Scientist: The target is the [NiFe]-hydrogenase assembly chaperone HybE from Pseudomonadota: MRIPAWTPPPPVVATPWAASPQDAVQAHFDTVWRTAMQGLPFVNDALQVRALRFARIDGDWLGGLVTPWCVQLMLLPGGGTLWADVSAGTRSPVALPVGTLPFIADSSDGLLPAFQYFPLVNSVSGLADMATAEAVVRDALRTALTAPETPESPPKPAVDRGRREFLRLSGGR

The starting minibinder is: MKEFSDREIVALNIMLRRFIALADDPEEFLESVRETLGGFFGDTEEFEELLKEMYKEYQKRYR

Backbone model:
């Protein structure tokens, strides 16, 4: 078996979205589904591609994405203070009301030249249907945008510990 | 050894890059691959050696 050579993606300088990027996110991941993922044995065919609940948060765009291979929060630039230009493949700390969450930067040709994502599940195989997957996104957005009543974030190792704690607060394991 | 179609290679690249970016060490990366893609590869011993080399190259370039 030959695995493709891994090369670092080029740095990305993002152009802010003046209006919701939700339709562009939908279209991009529909294309990935049709051209790359559909029919493969590791996808969850009970799920479909759905971008949902994109809203401006501190001037940038935060929303969710369900696909047959991932369920995640998505951050796109809007000219605000959450987004920072970072190289694709790197971790991007995003300061949300819940605390700092470790998003991952990515890029693509075409509709989404720069985005960041925060995975909400380790595997989609346990999600029975779209309603369950969309509830994961809704619960995660609510958690991310709600300041915790008892601050528990230690300063240093919190970025990776923050992800596990966030997933527990959102009902994940 | 299984040969992958061009489409399968694109999909594997998408999934492996996600797991590499999320993992803190090579064992966490391998666990993610086994959990999600384990049946896709067939022979895990040969593939695990290759995957560890991918992770090491990623760490050299990003950290």
């Amino acid at each position: 078996m030959r695995i493709p050579a891994w090369t670092p993606p080029p740095p990305v300088v993002a152009t802010p979205w003046a209006a919701s990027p939700q339709d562009a996110v939908q279209a991009h991941f529909d294309t990935v589904w049709r051209t790359a993922m559909q029919g493969l044995p590791f996808v969850n065919d009970a799920l479909q591609v759905r971008a949902l609940r994109f809203a401006r948060i501190d001037g940038d765009w935060l929303g969710g994405l369900v696909t047959p291979w991932c369920v995640q929060l998505m951050l796109l630039p809007g000219g605000g203070t959450l987004w920072a230009d970072v190289s694709a493949g790197t971790r991007s700390p995003v300061a949300l009301p819940v605390g700092t969450l470790p998003f991952i930067a990515d890029s693509s040709d075409g509709l989404l030249p720069a985005f960041q994502y925060f995975p909400l599940v380790n595997s989609v195989s346990g999600l029975a249907d779209m309603a369950t997957a969309e509830a994961v996104v809704r619960d995660a957005l609510r958690t991310a945008l709600t300041a915790p009543e008892t601050p528990e974030s230690p300063p240093k190792p919190a970025v990776d510990r923050g992800r596990r704690e966030f997933l527990r607060l959102s009902g994940g394991r | 050894m299984k040969e992958f179609s061009d489409r399968e290679i694109v999909a594997l690249n998408i999934m492996l890059r996600r797991f590499i970016a999320l993992a803190d060490d090579p064992e966490e990366f391998l666990e993610s691959v086994r959990e999600t893609l384990g049946g896709f590869f067939g022979d895990t011993e040969e593939f695990e050696e290759l995957l560890k080399e991918m992770y090491k190259e990623y760490q050299k370039r990003y950290r």

Colleague: All structures and binding effects here are computed, with none tested experimentally.

Scientist: The first trial makes F4A, R18E and A23K in the binder. F4 lies against target M1, R18 touches target C70 and Y117 and hydrogen-bonds to Q72, and the A23 backbone bonds to target R91. Could these mutations cost the binder some grip?

Colleague: Yes, the predicted grip loosens greatly, so the starting design remains our reference, the best so far. No reliable bound arrangement emerges. Reversing the charge of R18 may be responsible, but the mutations aren't separated.

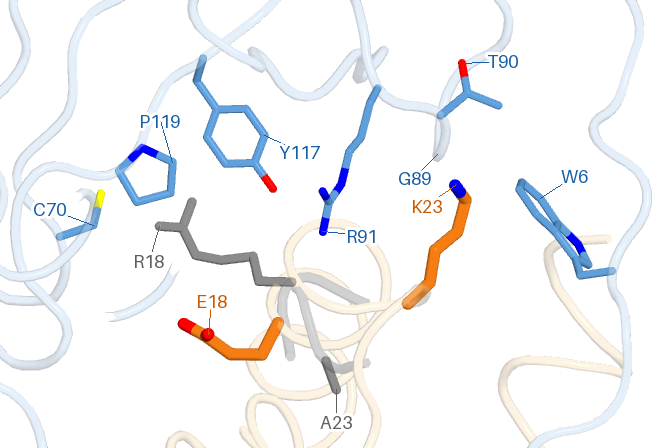
Binder R18E and A23K near target C70, R91 and Y117, with old side chains gray, new ones orange and target residues blue. Here and below, any dashes link polar atoms that lie close in one sampled model; only those that persist from model to model count as bonds in the text.

Scientist: Next come R7Y, R18V and L50K. R7 touches target T35, A36 and L40 and bonds to the A36 and Q38 backbones, R18 bonds to target Q72, and L50 meets target I3. Will the target be bound less tightly?

Colleague: Yes, far less tightly in the prediction, and the reference stands. The binder's placement is again uncertain. Neither replacement is likely to reproduce arginine's long, flexible reach to hydrogen-bond partners.

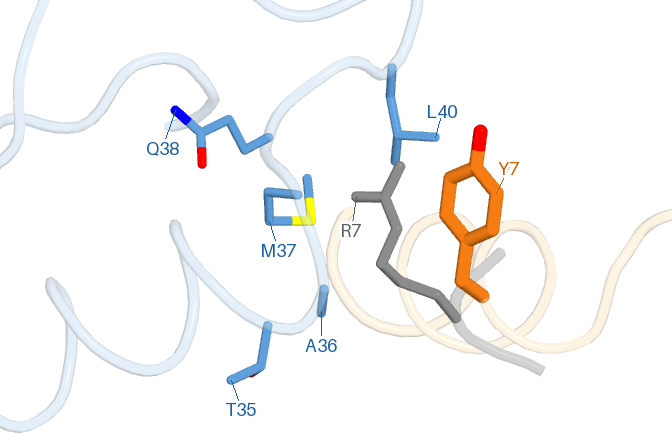
Binder R7Y beside target T35, A36, Q38 and L40.

Scientist: Take F40L and R61Y. F40 rests on target P41 and F42, while R61 touches target P8 and bonds to the W6 backbone. Does binding rise?

Colleague: Yes, predicted binding rises, and this becomes the reference. Binder L40 keeps both partners, and Y61 trades the hydrogen bond for packing against target W6 while retaining P8. Binder T36 gains target F42, though some contacts with target M1 and W6 disappear elsewhere. An aromatic ring plausibly suits the tryptophan and proline surface, but either mutation could carry the gain.

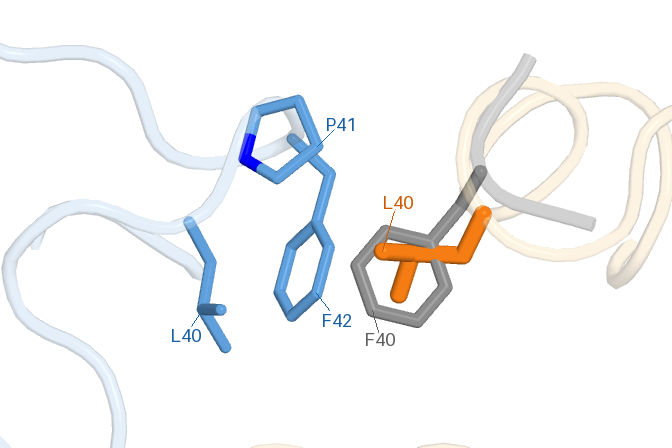
Binder F40L beside target L40, P41 and F42.

Scientist: V10 touches target A36, and Y61 now covers target W6 and P8. What is the net effect of V10T and Y61L?

Colleague: Essentially none is predicted, so neither is kept. T10 still touches A36. L61 holds only P8, while binder R17 regains target W6, which may compensate.

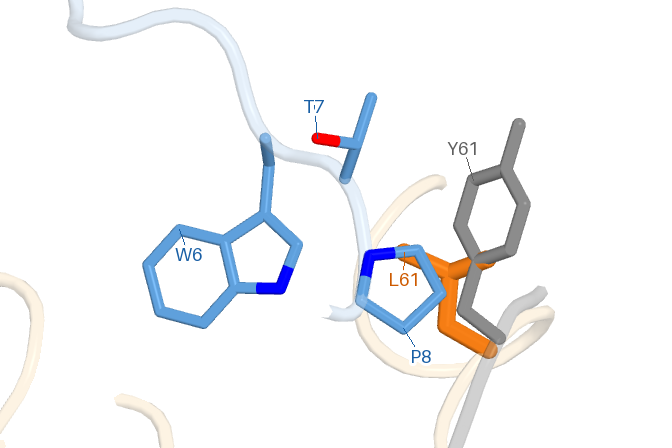
Binder Y61L beside target W6, T7 and P8.

Scientist: Could I14V, A23S and Y62F weaken the grip? I14 meets target M37, the A23 backbone bonds to target R91, and Y62 touches target W6, P8 and T90 and bonds to the A88 backbone.

Colleague: Yes, the modelled grip weakens sharply, and the reference stays. V14 still meets M37, but S23 loses the R91 bond. F62 touches target W6, G89 and T90 but has no hydroxyl to offer A88. The missing hydrogen bonds are plausible causes.

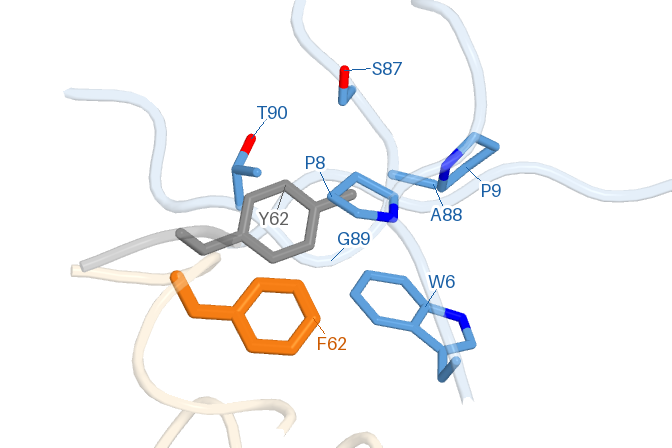
Binder Y62F among target W6, P8, A88, G89 and T90.

Scientist: Now R7I, L37Y and Y61K. In this reference R7 bonds to the target's T35 and Q38 backbones, L37 touches target F42, and Y61 covers target W6 and P8. Is the target held less tightly?

Colleague: Yes, much less tightly by prediction, so all three are dropped. With no dependable complex to inspect, I can only suggest that isoleucine forfeits the arginine's bonds, or that tyrosine crowds F42.

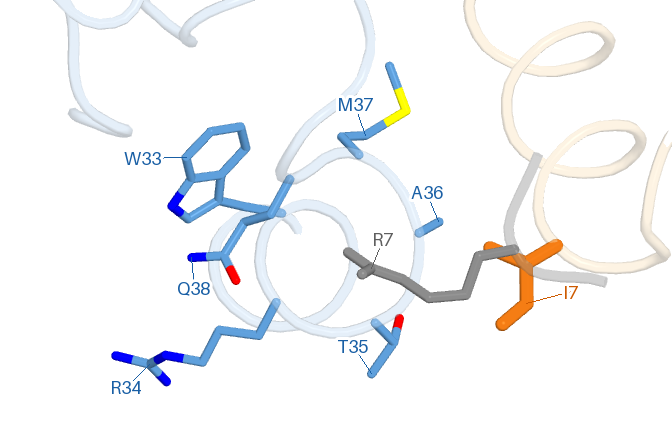
Binder R7I beside target T35, A36, M37 and Q38.

Scientist: Y58 lies against target W6 and bonds to the G89 backbone, whereas R63 has no lasting target contact. Tell me whether binding rises after Y58R and R63H.

Colleague: No, computed binding stays about flat, and the reference is unchanged. H63 finds no steady partner, and R58 puts its positive charge near target R91. Binder Y62 picks up a bond to the G89 backbone, perhaps offsetting what Y58 supplied.

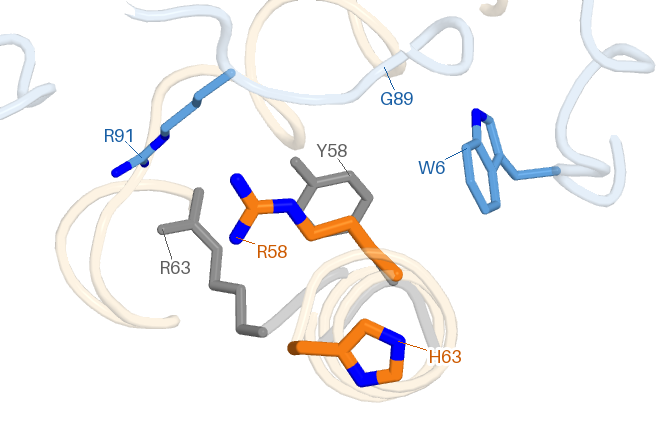
Binder Y58R and R63H with target W6, G89 and R91.

Scientist: What is the net effect of T36I, L50E and Y62H? T36 touches target F42, L50 touches target I3, and Y62 sits against target W6, P8 and T90 while bonding to A88.

Colleague: A net gain in predicted binding, and all three enter the reference. I36 contacts target S123, and E50 still lies against I3. H62 touches target W6, G89 and T90 and keeps the A88 backbone bond. Binder R17, F47 and L51 also gain target W6, M1 and I3, respectively. Histidine offers a ring with a hydrogen-bond donor, which phenylalanine lacks. That may explain why it fits, although no single mutation can take the credit.

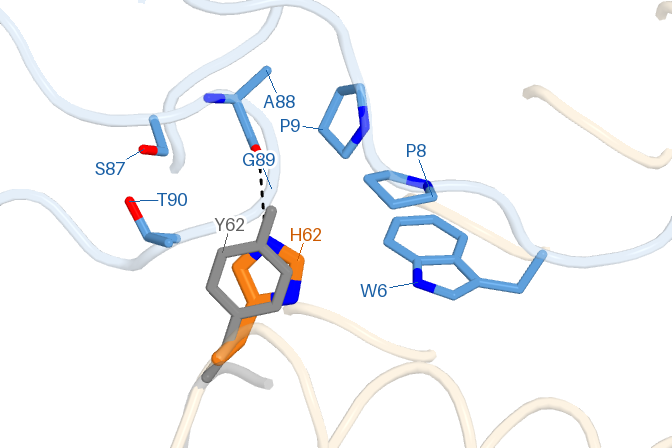
Binder Y62H among target W6, P8, A88, G89 and T90.

Scientist: Consider M15E, R18W and Y58W. M15 nestles among target M37, F42 and W69, R18 engages target C70, Q72 and Y117, and Y58 engages target W6 and G89. Could the binder lose some grip?

Colleague: Yes, it is expected to lose a great deal, so we keep the reference. E15 retains only F42, and W18 reaches target P119 but loses the Q72 bond. W58 preserves the tyrosine's contacts. Suspicion therefore falls on the missing bond and on placing a carboxylate in a hydrophobic patch.

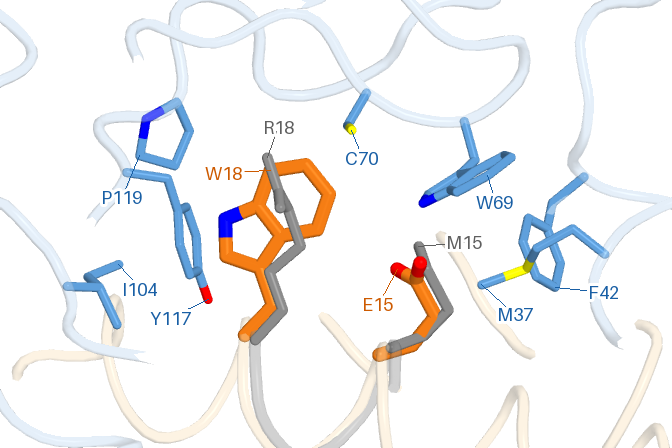
Binder R18W and M15E near target M37, F42, W69, C70 and Y117.

Scientist: G39 only grazes target P41, F47 touches target M1 and I3, and Y61 covers target W6 and P8. Will the target be bound less tightly after G39P, F47V and Y61A?

Colleague: No, about equally tightly in the model, and the reference stays. P39 settles against P41, V47 loses steady contact, and A61 keeps only P8. The proline may repay some lost packing, but neither aromatic ring appears indispensable.

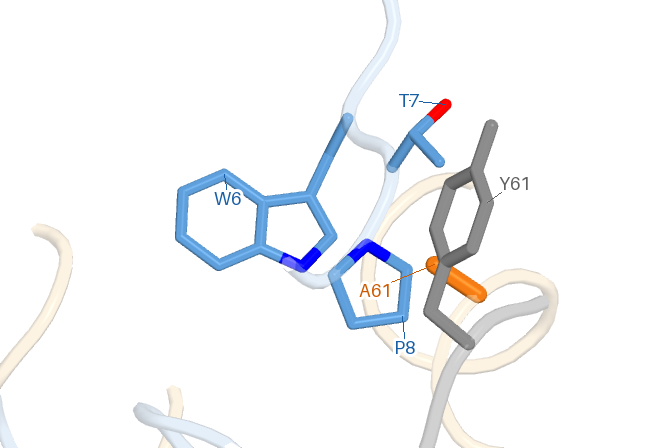
Binder Y61A beside target W6, T7 and P8.

Scientist: Does binding rise with L12M, A21H and L51N? L12 touches target P4, A21 touches target I104 and bonds through its backbone to R91, and L51 meets target I3.

Colleague: No, predicted binding falls steeply, and none is kept. M12 shifts to target M1, and N51 bonds to that residue's backbone. H21 keeps its partners, but neighboring binder L22 loses I104 and its R91 bond. The bulkier histidine may disturb this helix end, and new contacts with target R163 and R164 apparently don't compensate.

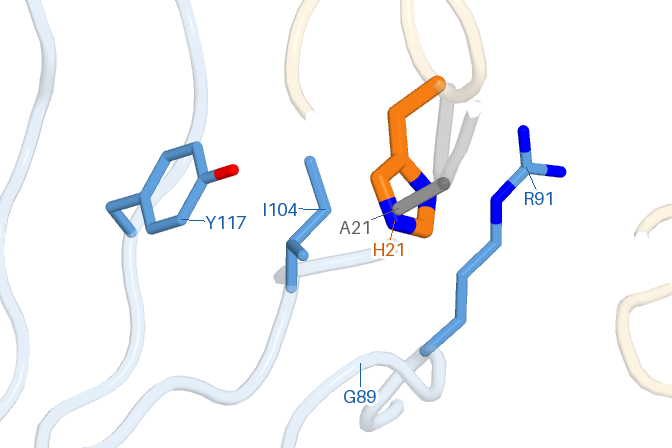
Binder A21H near target G89, R91, I104 and Y117.

Scientist: I14 touches target M37, L22 touches target I104 and P119 and bonds to R91, and F41 meets target I3. What is the net effect of I14M, L22M and F41L?

Colleague: No appreciable change is predicted, so the reference holds. M14 adds target V32, M22 loses I104 but keeps P119 and the backbone bond, and L41 merely brushes target M1. These hydrophobic swaps seem to redistribute packing without improving it.

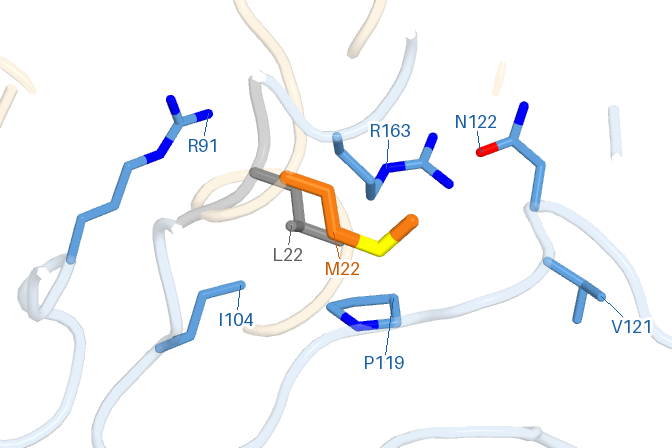
Binder L22M near target R91, I104 and P119.

Scientist: F4, L12 and L51 rest on target M1, P4 and I3, respectively. Could F4K, L12E and L51R loosen the grip?

Colleague: Yes, the computed grip is far looser, and they are discarded. K4 and E12 only skim M1, and R51 has no stable partner. Charged groups are probably poor replacements against these nonpolar residues at the target's N-terminus.

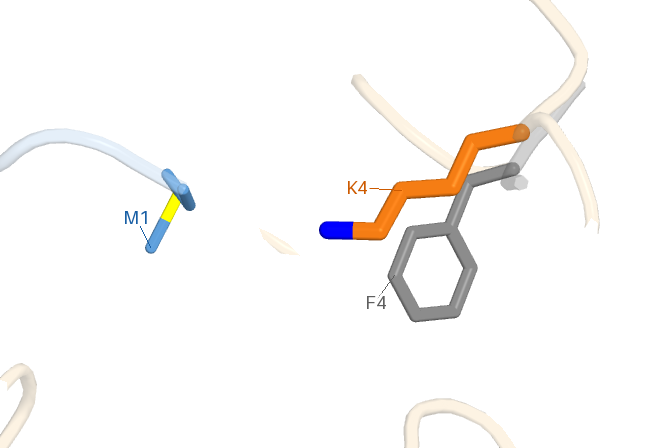
Binder F4K beside target M1.

Scientist: Next are A21S, L37P and E50V. A21 engages target R91 and I104, L37 touches target F42, and E50 touches target I3. Will the target be held less tightly?

Colleague: Yes, far less tightly according to the prediction, leaving the reference in place. S21 adds a bond to the target's G89 backbone and V50 adds target M1, but P37 leaves F42 and hardly reaches P41. Proline lacks the backbone hydrogen that a helix uses, so it may distort the binder's second helix.

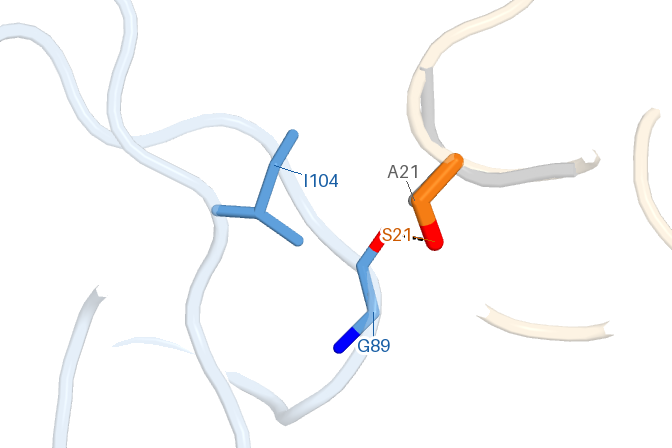
Binder A21S beside target G89 and I104.

Scientist: E8 just brushes target L40, N13 touches target P4, and I36 touches target S123. Tell me whether binding rises after E8D, N13H and I36L.

Colleague: No, modelled binding falls a long way, and the reference stays. D8 remains marginal, H13 loses steady contact, and L36 moves to target F42. Binder I9 also loses P4. Looser packing around that proline may contribute, but the contacts don't readily explain so large a drop.

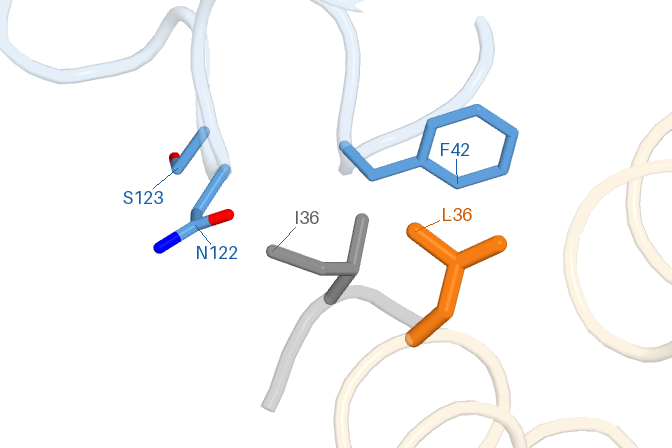
Binder I36L near target F42, N122 and S123.

Scientist: What is the net effect of E50A and M54Y, where E50 touches target I3 and M54 touches target W6?

Colleague: Predicted binding is about the same, so neither is adopted. A50 still reaches I3, suggesting that the glutamate's charge isn't essential. Y54 spreads across target P4, A5 and W6, but losses elsewhere, including binder Y58's bond to target G89, may cancel the benefit.

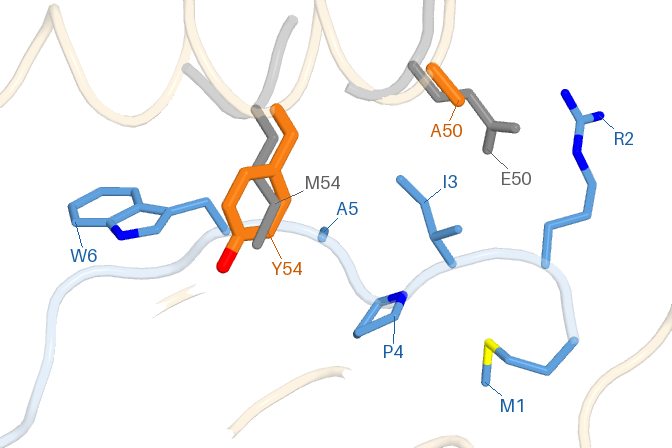
Binder M54Y and E50A along target M1 through W6.

Scientist: F4 lies against target M1, and D24 forms a salt bridge with target R91. Could F4Y and D24A cost some grip?

Colleague: Yes, the predicted grip slackens greatly, and the reference stands. Y4 keeps M1, but the salt bridge is gone, as is binder L22's backbone bond to R91. That points toward the aspartate as an anchor for the arginine, though this trial doesn't isolate it.

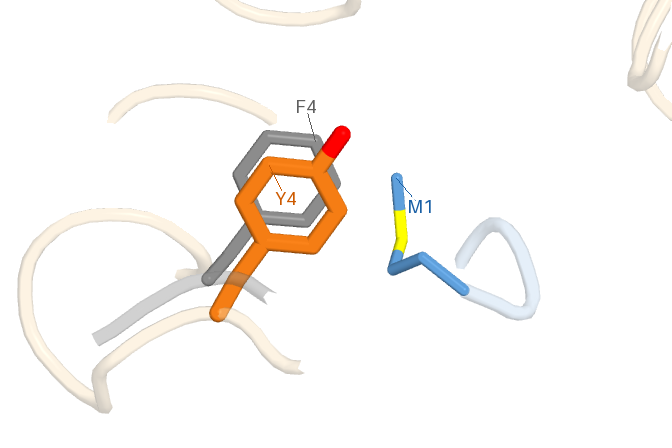
Binder F4Y beside target M1.

Scientist: A11 touches target M37, and M54 touches target W6. Will the target be bound less tightly after A11M and M54V?

Colleague: Yes, less tightly in the model, so neither is kept. M11 extends to target L40 and F42, but binder V10 loses target A36, and V54 scarcely reaches W6. Valine may be too short, or the new methionine may nudge the first helix out of place.

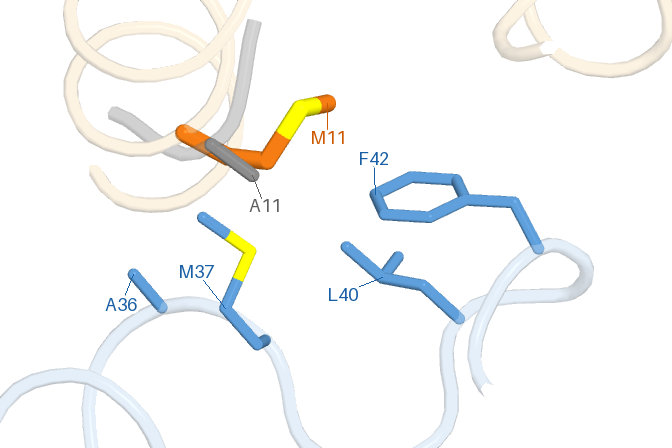
Binder A11M among target A36, M37, L40 and F42.

Scientist: Which design is best overall?

Colleague: The one carrying F40L and R61Y together with T36I, L50E and Y62H. It has a confidently modelled interface and is predicted to bind far better than the start: MKEFSDREIVALNIMLRRFIALADDPEEFLESVREILGGLFGDTEEFEEELKEMYKEYQKYHR

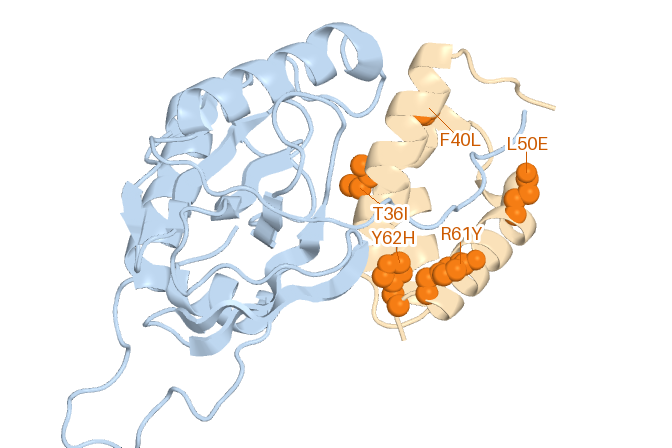
The whole final complex, with the target pale blue, the binder pale orange and side chains that differ from the start as orange spheres.

Scientist: So what does this target want from a binder?

Colleague: Every trial combines mutations, so individual roles are inferred. Along the binder's first helix, the predictions favor arginines at 7 and 18 for hydrogen bonds to the target's backbone and Q72, and a hydrophobic M15 against target M37, F42 and W69. At that helix's end, they favor a small A21, backbone bonds from positions 21 to 23, and an acidic D24, all gathered around target R91.

They also favor nonpolar side chains at binder 4, 12 and 51 for the target's N-terminus, and aliphatic ones at 36, 37 and 40 for target S123, F42 and P41. Position 54 seems to need enough length to reach target W6, and 62 a ring that can hydrogen-bond to target A88. Positions 58 and 61 are more forgiving.

The predictions argue against replacing R7 or R18, disturbing the bonds to target R91, putting proline at 37, or introducing charges at 4, 12, 15 and 51. They favor preserving these anchors over adding contacts at their expense.